Substitutions in a Minibinder Against an Oceanospirillaceae Thioesterase

Target, a thioesterase from Oceanospirillaceae: MALFQMEFHPRWSDLDPNQHLRHTAYNDLATQVRFTFLQEHGFSQERFMELGIGAVLFREETTFRKEIGMSDTFLVDFDVVDLSKTGKRWKFAHNFWLIRETEDGSEQKIKAATVSVEGSWINLSTRKFTSPPPELLTLFQSLTA

Starting binder, 76 residues: SGIDIFIWVDGDRYYVVVIHGGEAYVFEMDSYEEAEEAFRDASKSDDLSEILDILLDYATLNVKISNAEYYEKLRN

The two are predicted to dock like this:
């Protein structure tokens, strides 16, 4: 399966006082990309509620490399970095790529940040950790190769 | 080796802690008895991913992943 990514331009509400994308916006954008990926593959928030499962995050980690400014265009991707055999435990990552024109007119793609999240699925009625549905497990497995 | 598993009792709270590769995975349990059962089941495996999946079956929703430094001191 090809890498999933979305293109963004900073909004005024996303900026810190130094006119750079504020650090809290990174997790928000990463979450948006993840939910969009799931929705496009049949796993909307409504679908998760019907299935009676949710996600629980154990750790979030953001690594900052370069600032993203108001005039920048950037991409945010989605990757499955680790997945247990049952799919009960998972780790996702999102790279933030600045798209900039070099002095000779070519395009350059610079990794500006990475957001990673690690967690499990929860059965909402029992409040126990659980495996994802088989179709969702298969989807995630297709991304680990 | 590289995988260390132990029970940690902190007042009336009970945990099973896994240390590997500088990371600590901390699983809260409802009781000491449940922590012991989880520990025994997890200890049958030498595969980190399998150990963590086993412990998730016993744990409450209070699960944490962090740097191992603090938890290495609790082992004794």
């Amino acid at each position: 399966m090809a890498l999933f990514q979305m293109e963004f331009h900073p909004r005024w509400s996303d900026l810190d006082p130094n006119q750079h994308l504020r650090h809290t916006a990174y997790n928000d954008l990463a979450t948006q990309v993840r939910f969009t990926f799931l929705q496009e593959h049949g796993f909307s928030q409504e679908r998760f509620m019907e299935l009676g499962i949710g996600a629980v995050l154990f750790r979030e980690e953001t690594t900052f490399r370069k600032e993203i400014g108001m005039s920048d265009t950037f991409l945010v991707d989605f990757d499955v970095v680790d997945l247990s055999k049952t799919g009960k435990r998972w780790k996702f990552a999102h790279n933030f790529w600045l798209i900039r024109e070099t002095e000779d007119g070519s395009e350059q793609k610079i990794k500006a940040a990475t957001v990673s999240v690690e967690g499990s699925w929860i059965n909402l009625s029992t409040r126990k950790f659980t495996s994802p549905p088989p179709e969702l497990l298969t989807l995630f497995q297709s991304l680990t190769a | 080796s590289g995988i260390d598993i132990f029970i940690w009792v902190d007042g009336d709270r009970y945990y099973v802690v896994v240390i590997h590769g500088g990371e600590a995975y901390v699983f809260e349990m409802d009781s000491y008895e449940e922590a012991e059962e989880a520990f025994r089941d997890a200890s049958k495996s030498d595969d980190l991913s399998e150990i963590l999946d086993i412990l998730l079956d016993y744990a409450t929703l209070n699960v944490k992943i962090s740097n191992a430094e603090y938890y290495e001191k609790l082992r004794n």

The site combines target strands, carrying nonpolar F58, I122 and F129 among charged D82, R59, R89, E118 and R127, with a polar loop bearing S84, K85, T86 and K88. The binder presents mainly its second helix, its fourth strand and the loop between them. Nothing here is measured: the structures are modelled, and each outcome comes from comparing computed interfaces. Every mutant carries two binder substitutions and is compared with the running best, initially the starting design.

The first mutant combines D53→L and L61→Y. D53, in the second helix, hydrogen-bonds to target S84 and T86, while loop residue L61 rests against target I122, R127 and F129. Predicted binding is greatly reduced, and no reliable complex emerges. Leucine cannot supply aspartate's hydrogen bonds, and tyrosine may be too large.

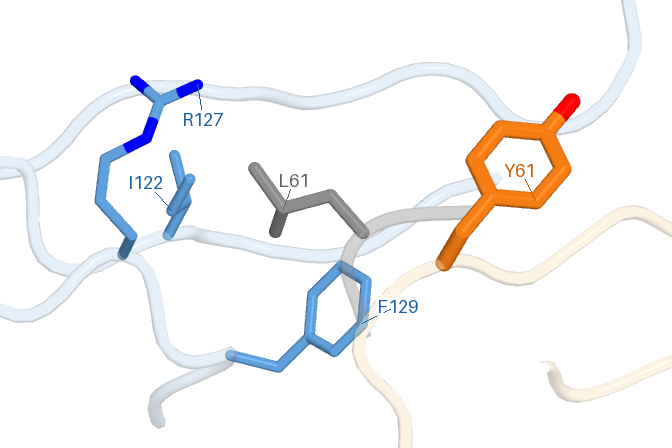
L61→Y, overlaid on the earlier pose near target I122, R127 and F129, with the old side chain gray, the new one orange and target residues blue. These views use one predicted model apiece and draw its polar contacts as dashes; the discussion ignores those that don't recur across predictions.

Next come I65→E and E72→K. I65, on the fourth strand, lies against target F58, R59 and E118; E72, in the third helix, has no lasting contact. Predicted binding is sharply reduced, leaving the binder's placement uncertain. Glutamate at 65 would plausibly put charge beside an aromatic ring and another acid.

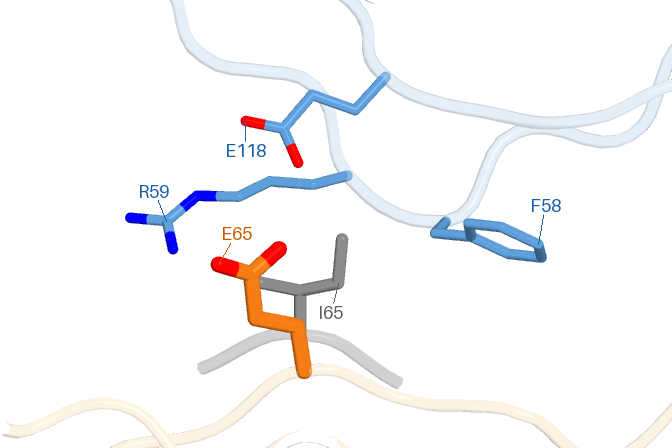
I65→E with target F58, R59 and E118.

E23→A and V63→L alter neighboring parts of the binder's sheet. E23 forms a salt bridge with target R59, and V63 meets target F58 and F129. This pair greatly reduces predicted binding and yields no dependable model. Alanine cannot make the bridge, and leucine may fit less neatly than valine.

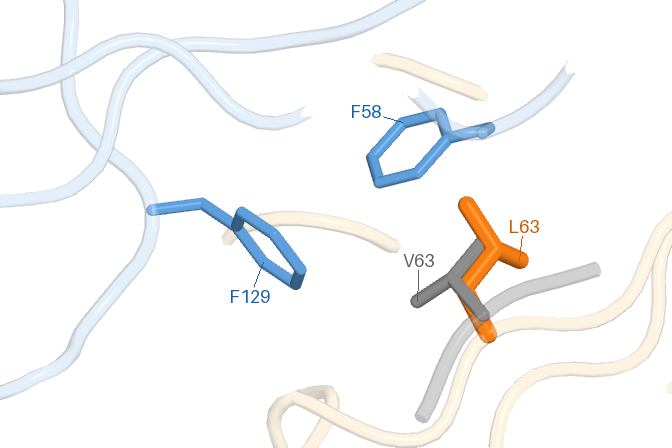
V63→L with target F58 and F129.

Another mutant pairs E23→P, at the same salt bridge, with L56→N. Helical L56 nestles against target F58, K88 and F129. Predicted binding is much reduced, with no settled orientation. Proline tends to disrupt strands, and a polar amide probably suits the aromatic patch poorly.

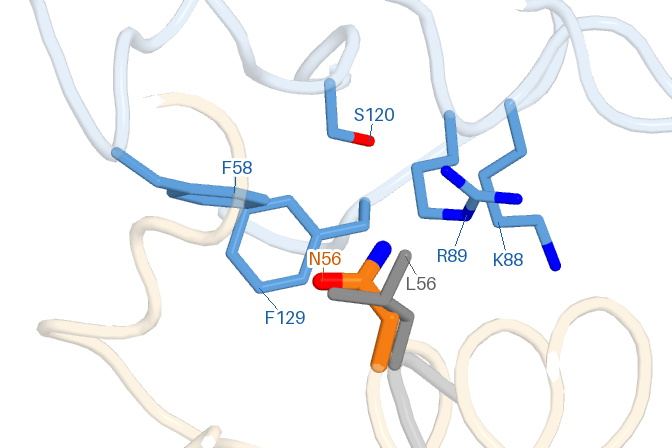
L56→N, overlaid on the earlier pose near target F58, K88 and F129.

L56→M is then combined with D57→S, which replaces the helical salt-bridge partner of target K88. The result is a large reduction in predicted binding. M56 keeps leucine's contacts and reaches target R89, but S57 makes no stable contact. Hydrogen bonds also shift: binder S49 leaves target R89, binder Y25 engages it, and binder S49 and D53 bond to the target's K85 backbone. The missing salt bridge may matter, although methionine cannot be cleared.

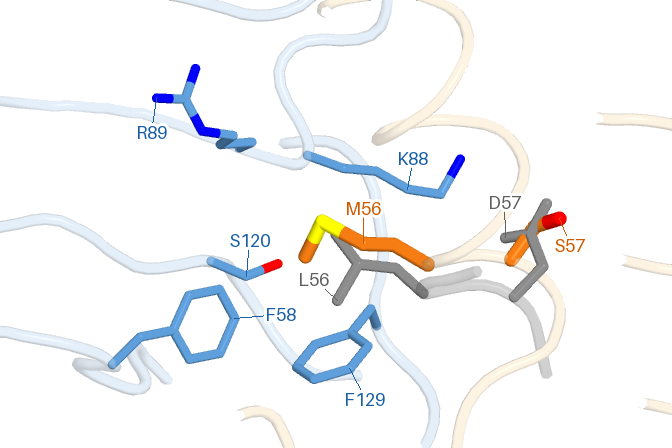
L56→M and D57→S with target F58, K88, R89 and F129.

The following mutant carries S49→R and S66→Q. S49, in the second helix, hydrogen-bonds to target R89, and S66, on the fourth strand, grazes target R59. Predicted binding is improved, and this becomes the running best. R49 forms a salt bridge with target D82, bonds to the L83 backbone and lies along L83 and S84, while its own backbone bonds to that of target K85. Binder D47 gains a salt bridge with K85, and binder D53 bonds to the target backbone at K85 and T86. Q66 remains marginal. Arginine's reach and charge offer a plausible explanation, though the substitutions are not separated.

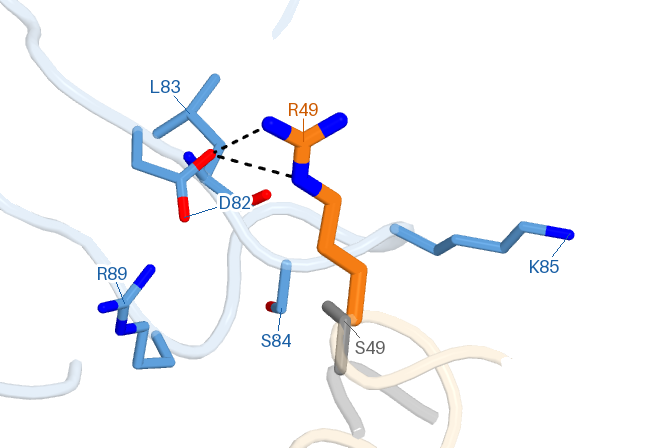
S49→R with target D82, L83, S84, K85 and R89.

On this background, E23→T and R49→Q replace the partners of target R59 and D82; E23 also sits near the like charge of target E118. Predicted binding is strongly reduced. T23 only brushes R59, and Q49 hydrogen-bonds to target D82 and R89 and touches S84. Binder N67 gains a bond to R59, but binder D47 and D53 lose their links to target K85. Neutral hydrogen bonds apparently do not make up for the lost charge pairs.

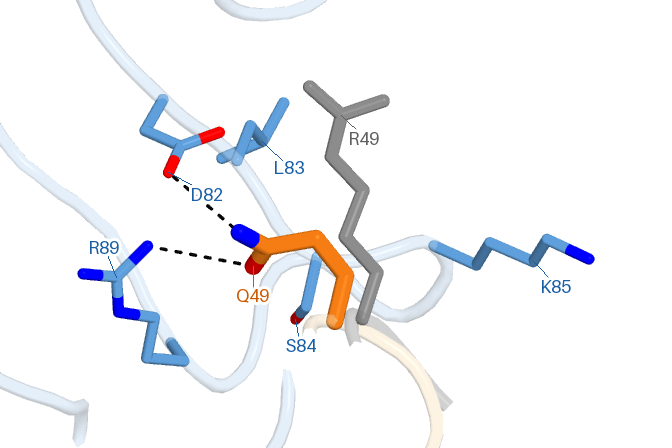
R49→Q with target D82, L83, S84, K85 and R89.

D47→Y and Q66→K change the loop residue paired with target K85 and the residue skimming target R59. Here predicted binding is greatly reduced. Neither newcomer holds a contact, and binder R49 loses its bond and packing along target L83 and S84 and sits near positive R89. D47 may help hold this region in place, and lysine may be unwelcome near R59.

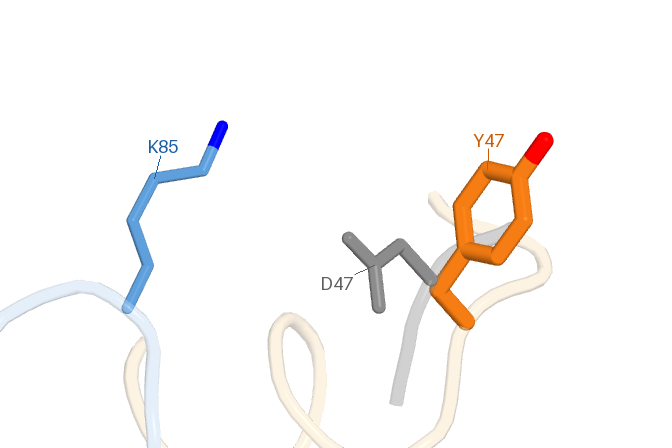
D47→Y with target K85.

Y25→M accompanies L56→R. Y25, on the third strand, lightly touches target R89 and E118, while L56 now contacts target F58, K88, R89 and F129. Predicted binding is severely reduced, and the model cannot place the binder reliably. Arginine at 56 would bring positive charge beside two basic residues, a likely penalty.

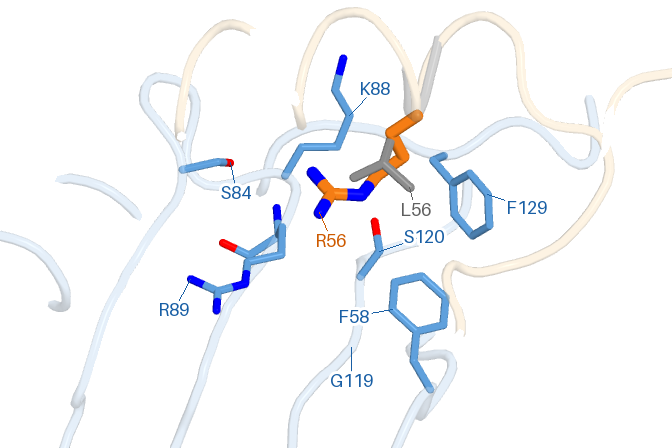
L56→R, overlaid on the earlier pose near target F58, K88, R89 and F129.

Two modest substitutions follow, D53→S and I65→L. D53 bonds to the target's S84–T86 loop, and I65 covers target F58, R59 and E118. A large reduction in predicted binding follows, without a trustworthy complex. Serine may be too short to span the loop, and leucine branches differently from isoleucine.

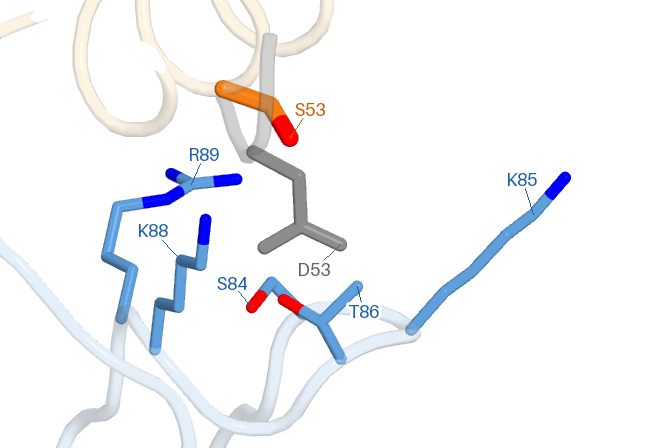
D53→S with target S84, K85 and T86.

E23→W and D57→F put aromatic rings in place of the acids paired with target R59 and K88. Predicted binding is much reduced, and the docking becomes uncertain. Rings can associate with cations, but here they seem poor replacements for salt bridges.

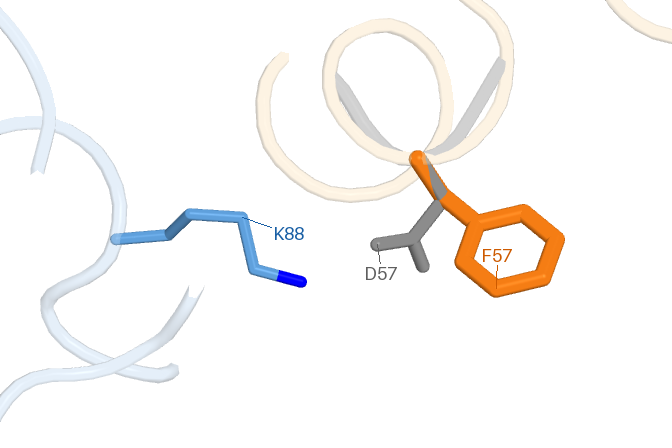
D57→F, overlaid on the earlier pose near target K88.

D57→F appears again with D47→S, removing the acids that face target K88 and K85. This too greatly reduces predicted binding, with no clear arrangement of the chains. The target loop's lysines probably need negative partners.

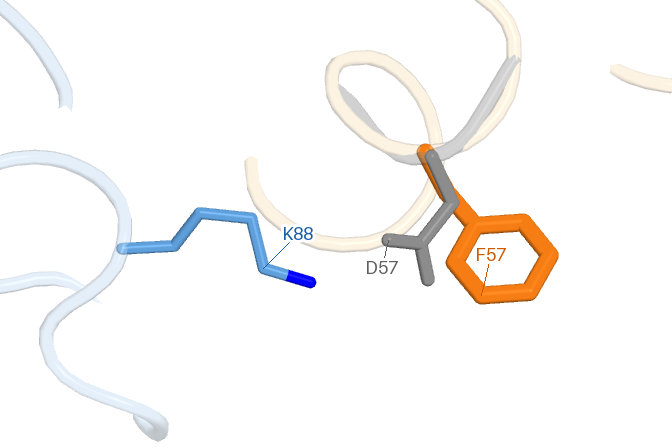
D57→F, overlaid on the earlier pose beside target K88.

D53→T revisits the residue bonded to the target's S84–T86 loop, alongside T60→V, at a loop position just touching target F129. Predicted binding is steeply reduced, and no credible complex forms. A lone hydroxyl is unlikely to reproduce the carboxylate's network.

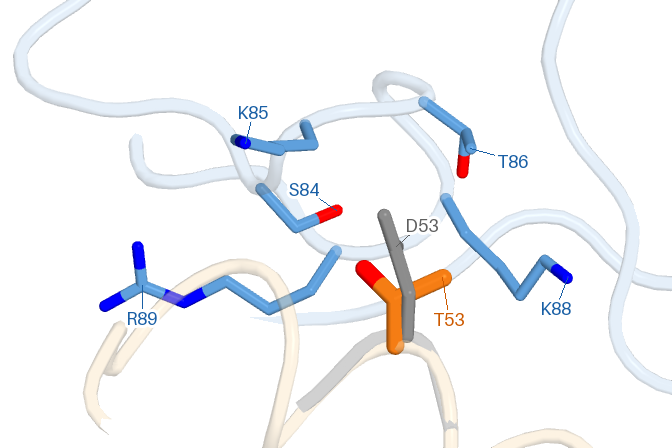
D53→T, overlaid on the earlier pose near target S84, K85 and T86.

V63→F enlarges the side chain meeting target F58 and F129, and E72→K reverses a charge outside the interface. Predicted binding is greatly reduced. Yet F63 still meets both rings, K72 remains free, and the backbone of binder A59 gains a bond to target K128. The contacts do not explain this loss.

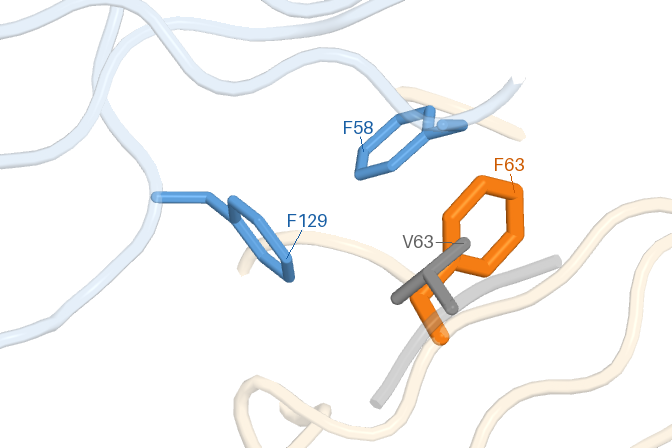
V63→F with target F58 and F129.

D53→L and L56→M fall one helical turn apart, at residues facing the target's polar loop and aromatic patch respectively. Predicted binding is heavily reduced, with no reliable placement. Methionine kept its contacts earlier, so suspicion falls on the loss of D53's hydrogen bonds.

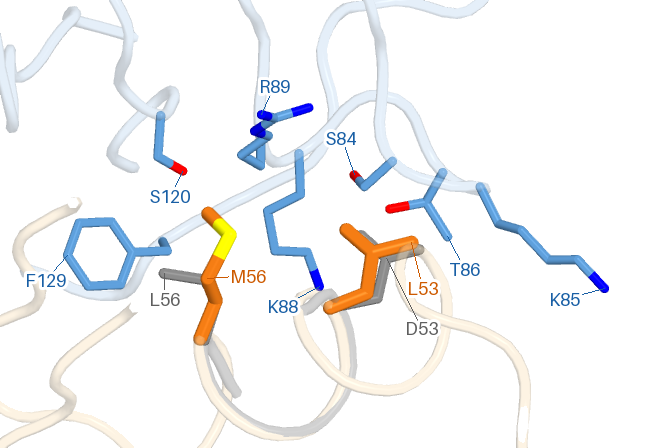
D53→L and L56→M, overlaid on the earlier pose near target S84, T86, K88 and F129.

L52→S and Q66→A shorten a helical residue lying against target R89 and the strand residue grazing target R59. The pair improves predicted binding and becomes the running best. S52 hydrogen-bonds to R89, while A66 stays peripheral. A hydroxyl may suit arginine's polar tip better than leucine does, although alanine could also contribute.

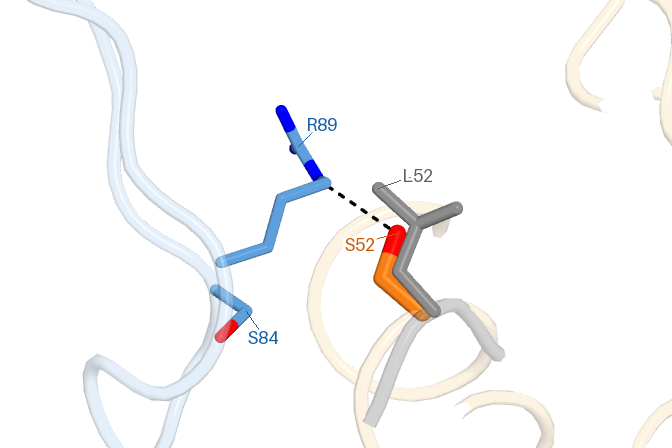
L52→S with target S84 and R89.

From there, L56→F and I65→L reshape two nonpolar residues that both contact target F58. Predicted binding is sharply reduced, and the binder has no well-defined position. Both stay hydrophobic, suggesting that size and shape matter as well.

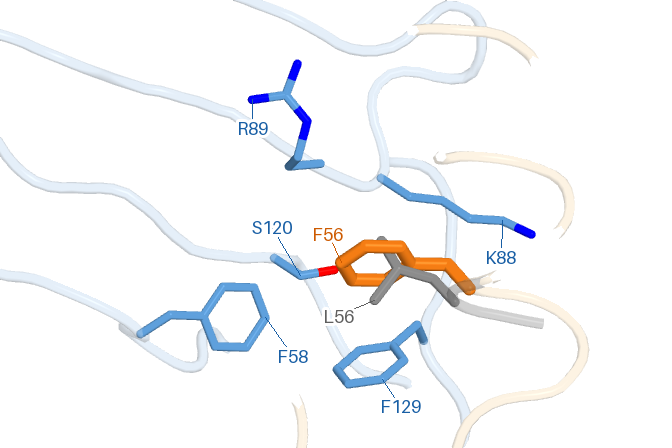
L56→F with target F58, K88, R89 and F129.

L61→D and I65→Y replace the residues against target I122, R127 and F129 and against target F58, R59 and E118. Predicted binding is greatly reduced, again without a dependable complex. Aspartate gives up nonpolar contact, and tyrosine may crowd its neighbors.

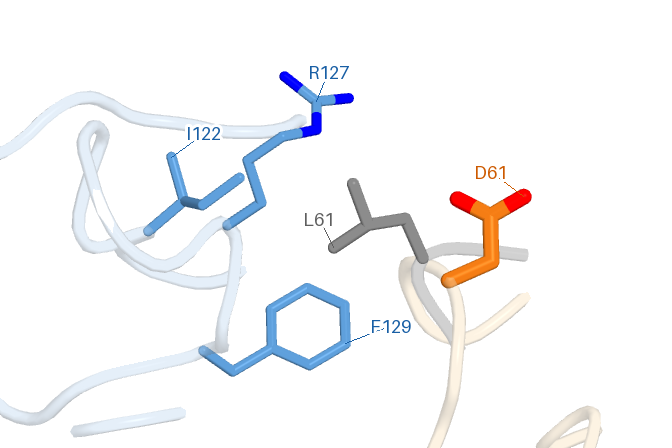
L61→D, overlaid on the earlier pose near target I122, R127 and F129.

The best design overall carries S49→R, L52→S and S66→A. Its predicted binding is greatly improved over the start, and its interface is modelled with confidence.

Final binder: SGIDIFIWVDGDRYYVVVIHGGEAYVFEMDSYEEAEEAFRDASKSDDLREISDILLDYATLNVKIANAEYYEKLRN

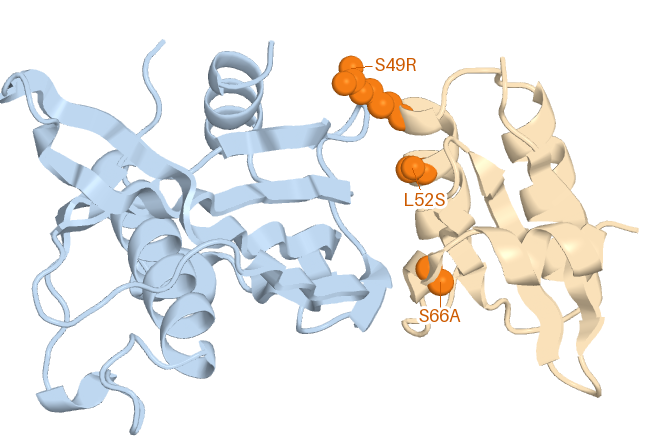
The final complex, with the target pale blue, the binder pale orange and side chains that differ from the start as orange spheres.

For this target, the predictions favor a nonpolar center with a charged and polar rim. Binder L56, L61, V63 and I65 provide aliphatic side chains for the surface around target F58, I122 and F129. Acids at binder 23, 47 and 57 pair with target R59, K85 and K88, and binder D53 grips the target's S84–T86 loop. The best design also has a long, basic side chain at binder 49 to reach target D82, and a small hydroxyl at binder 52 for target R89.

The predictions argue against removing those acids, introducing charged, polar or aromatic side chains into the center, or assuming that conservative hydrophobic swaps are harmless. Because the substitutions come in pairs, these preferences remain inferences for any single position.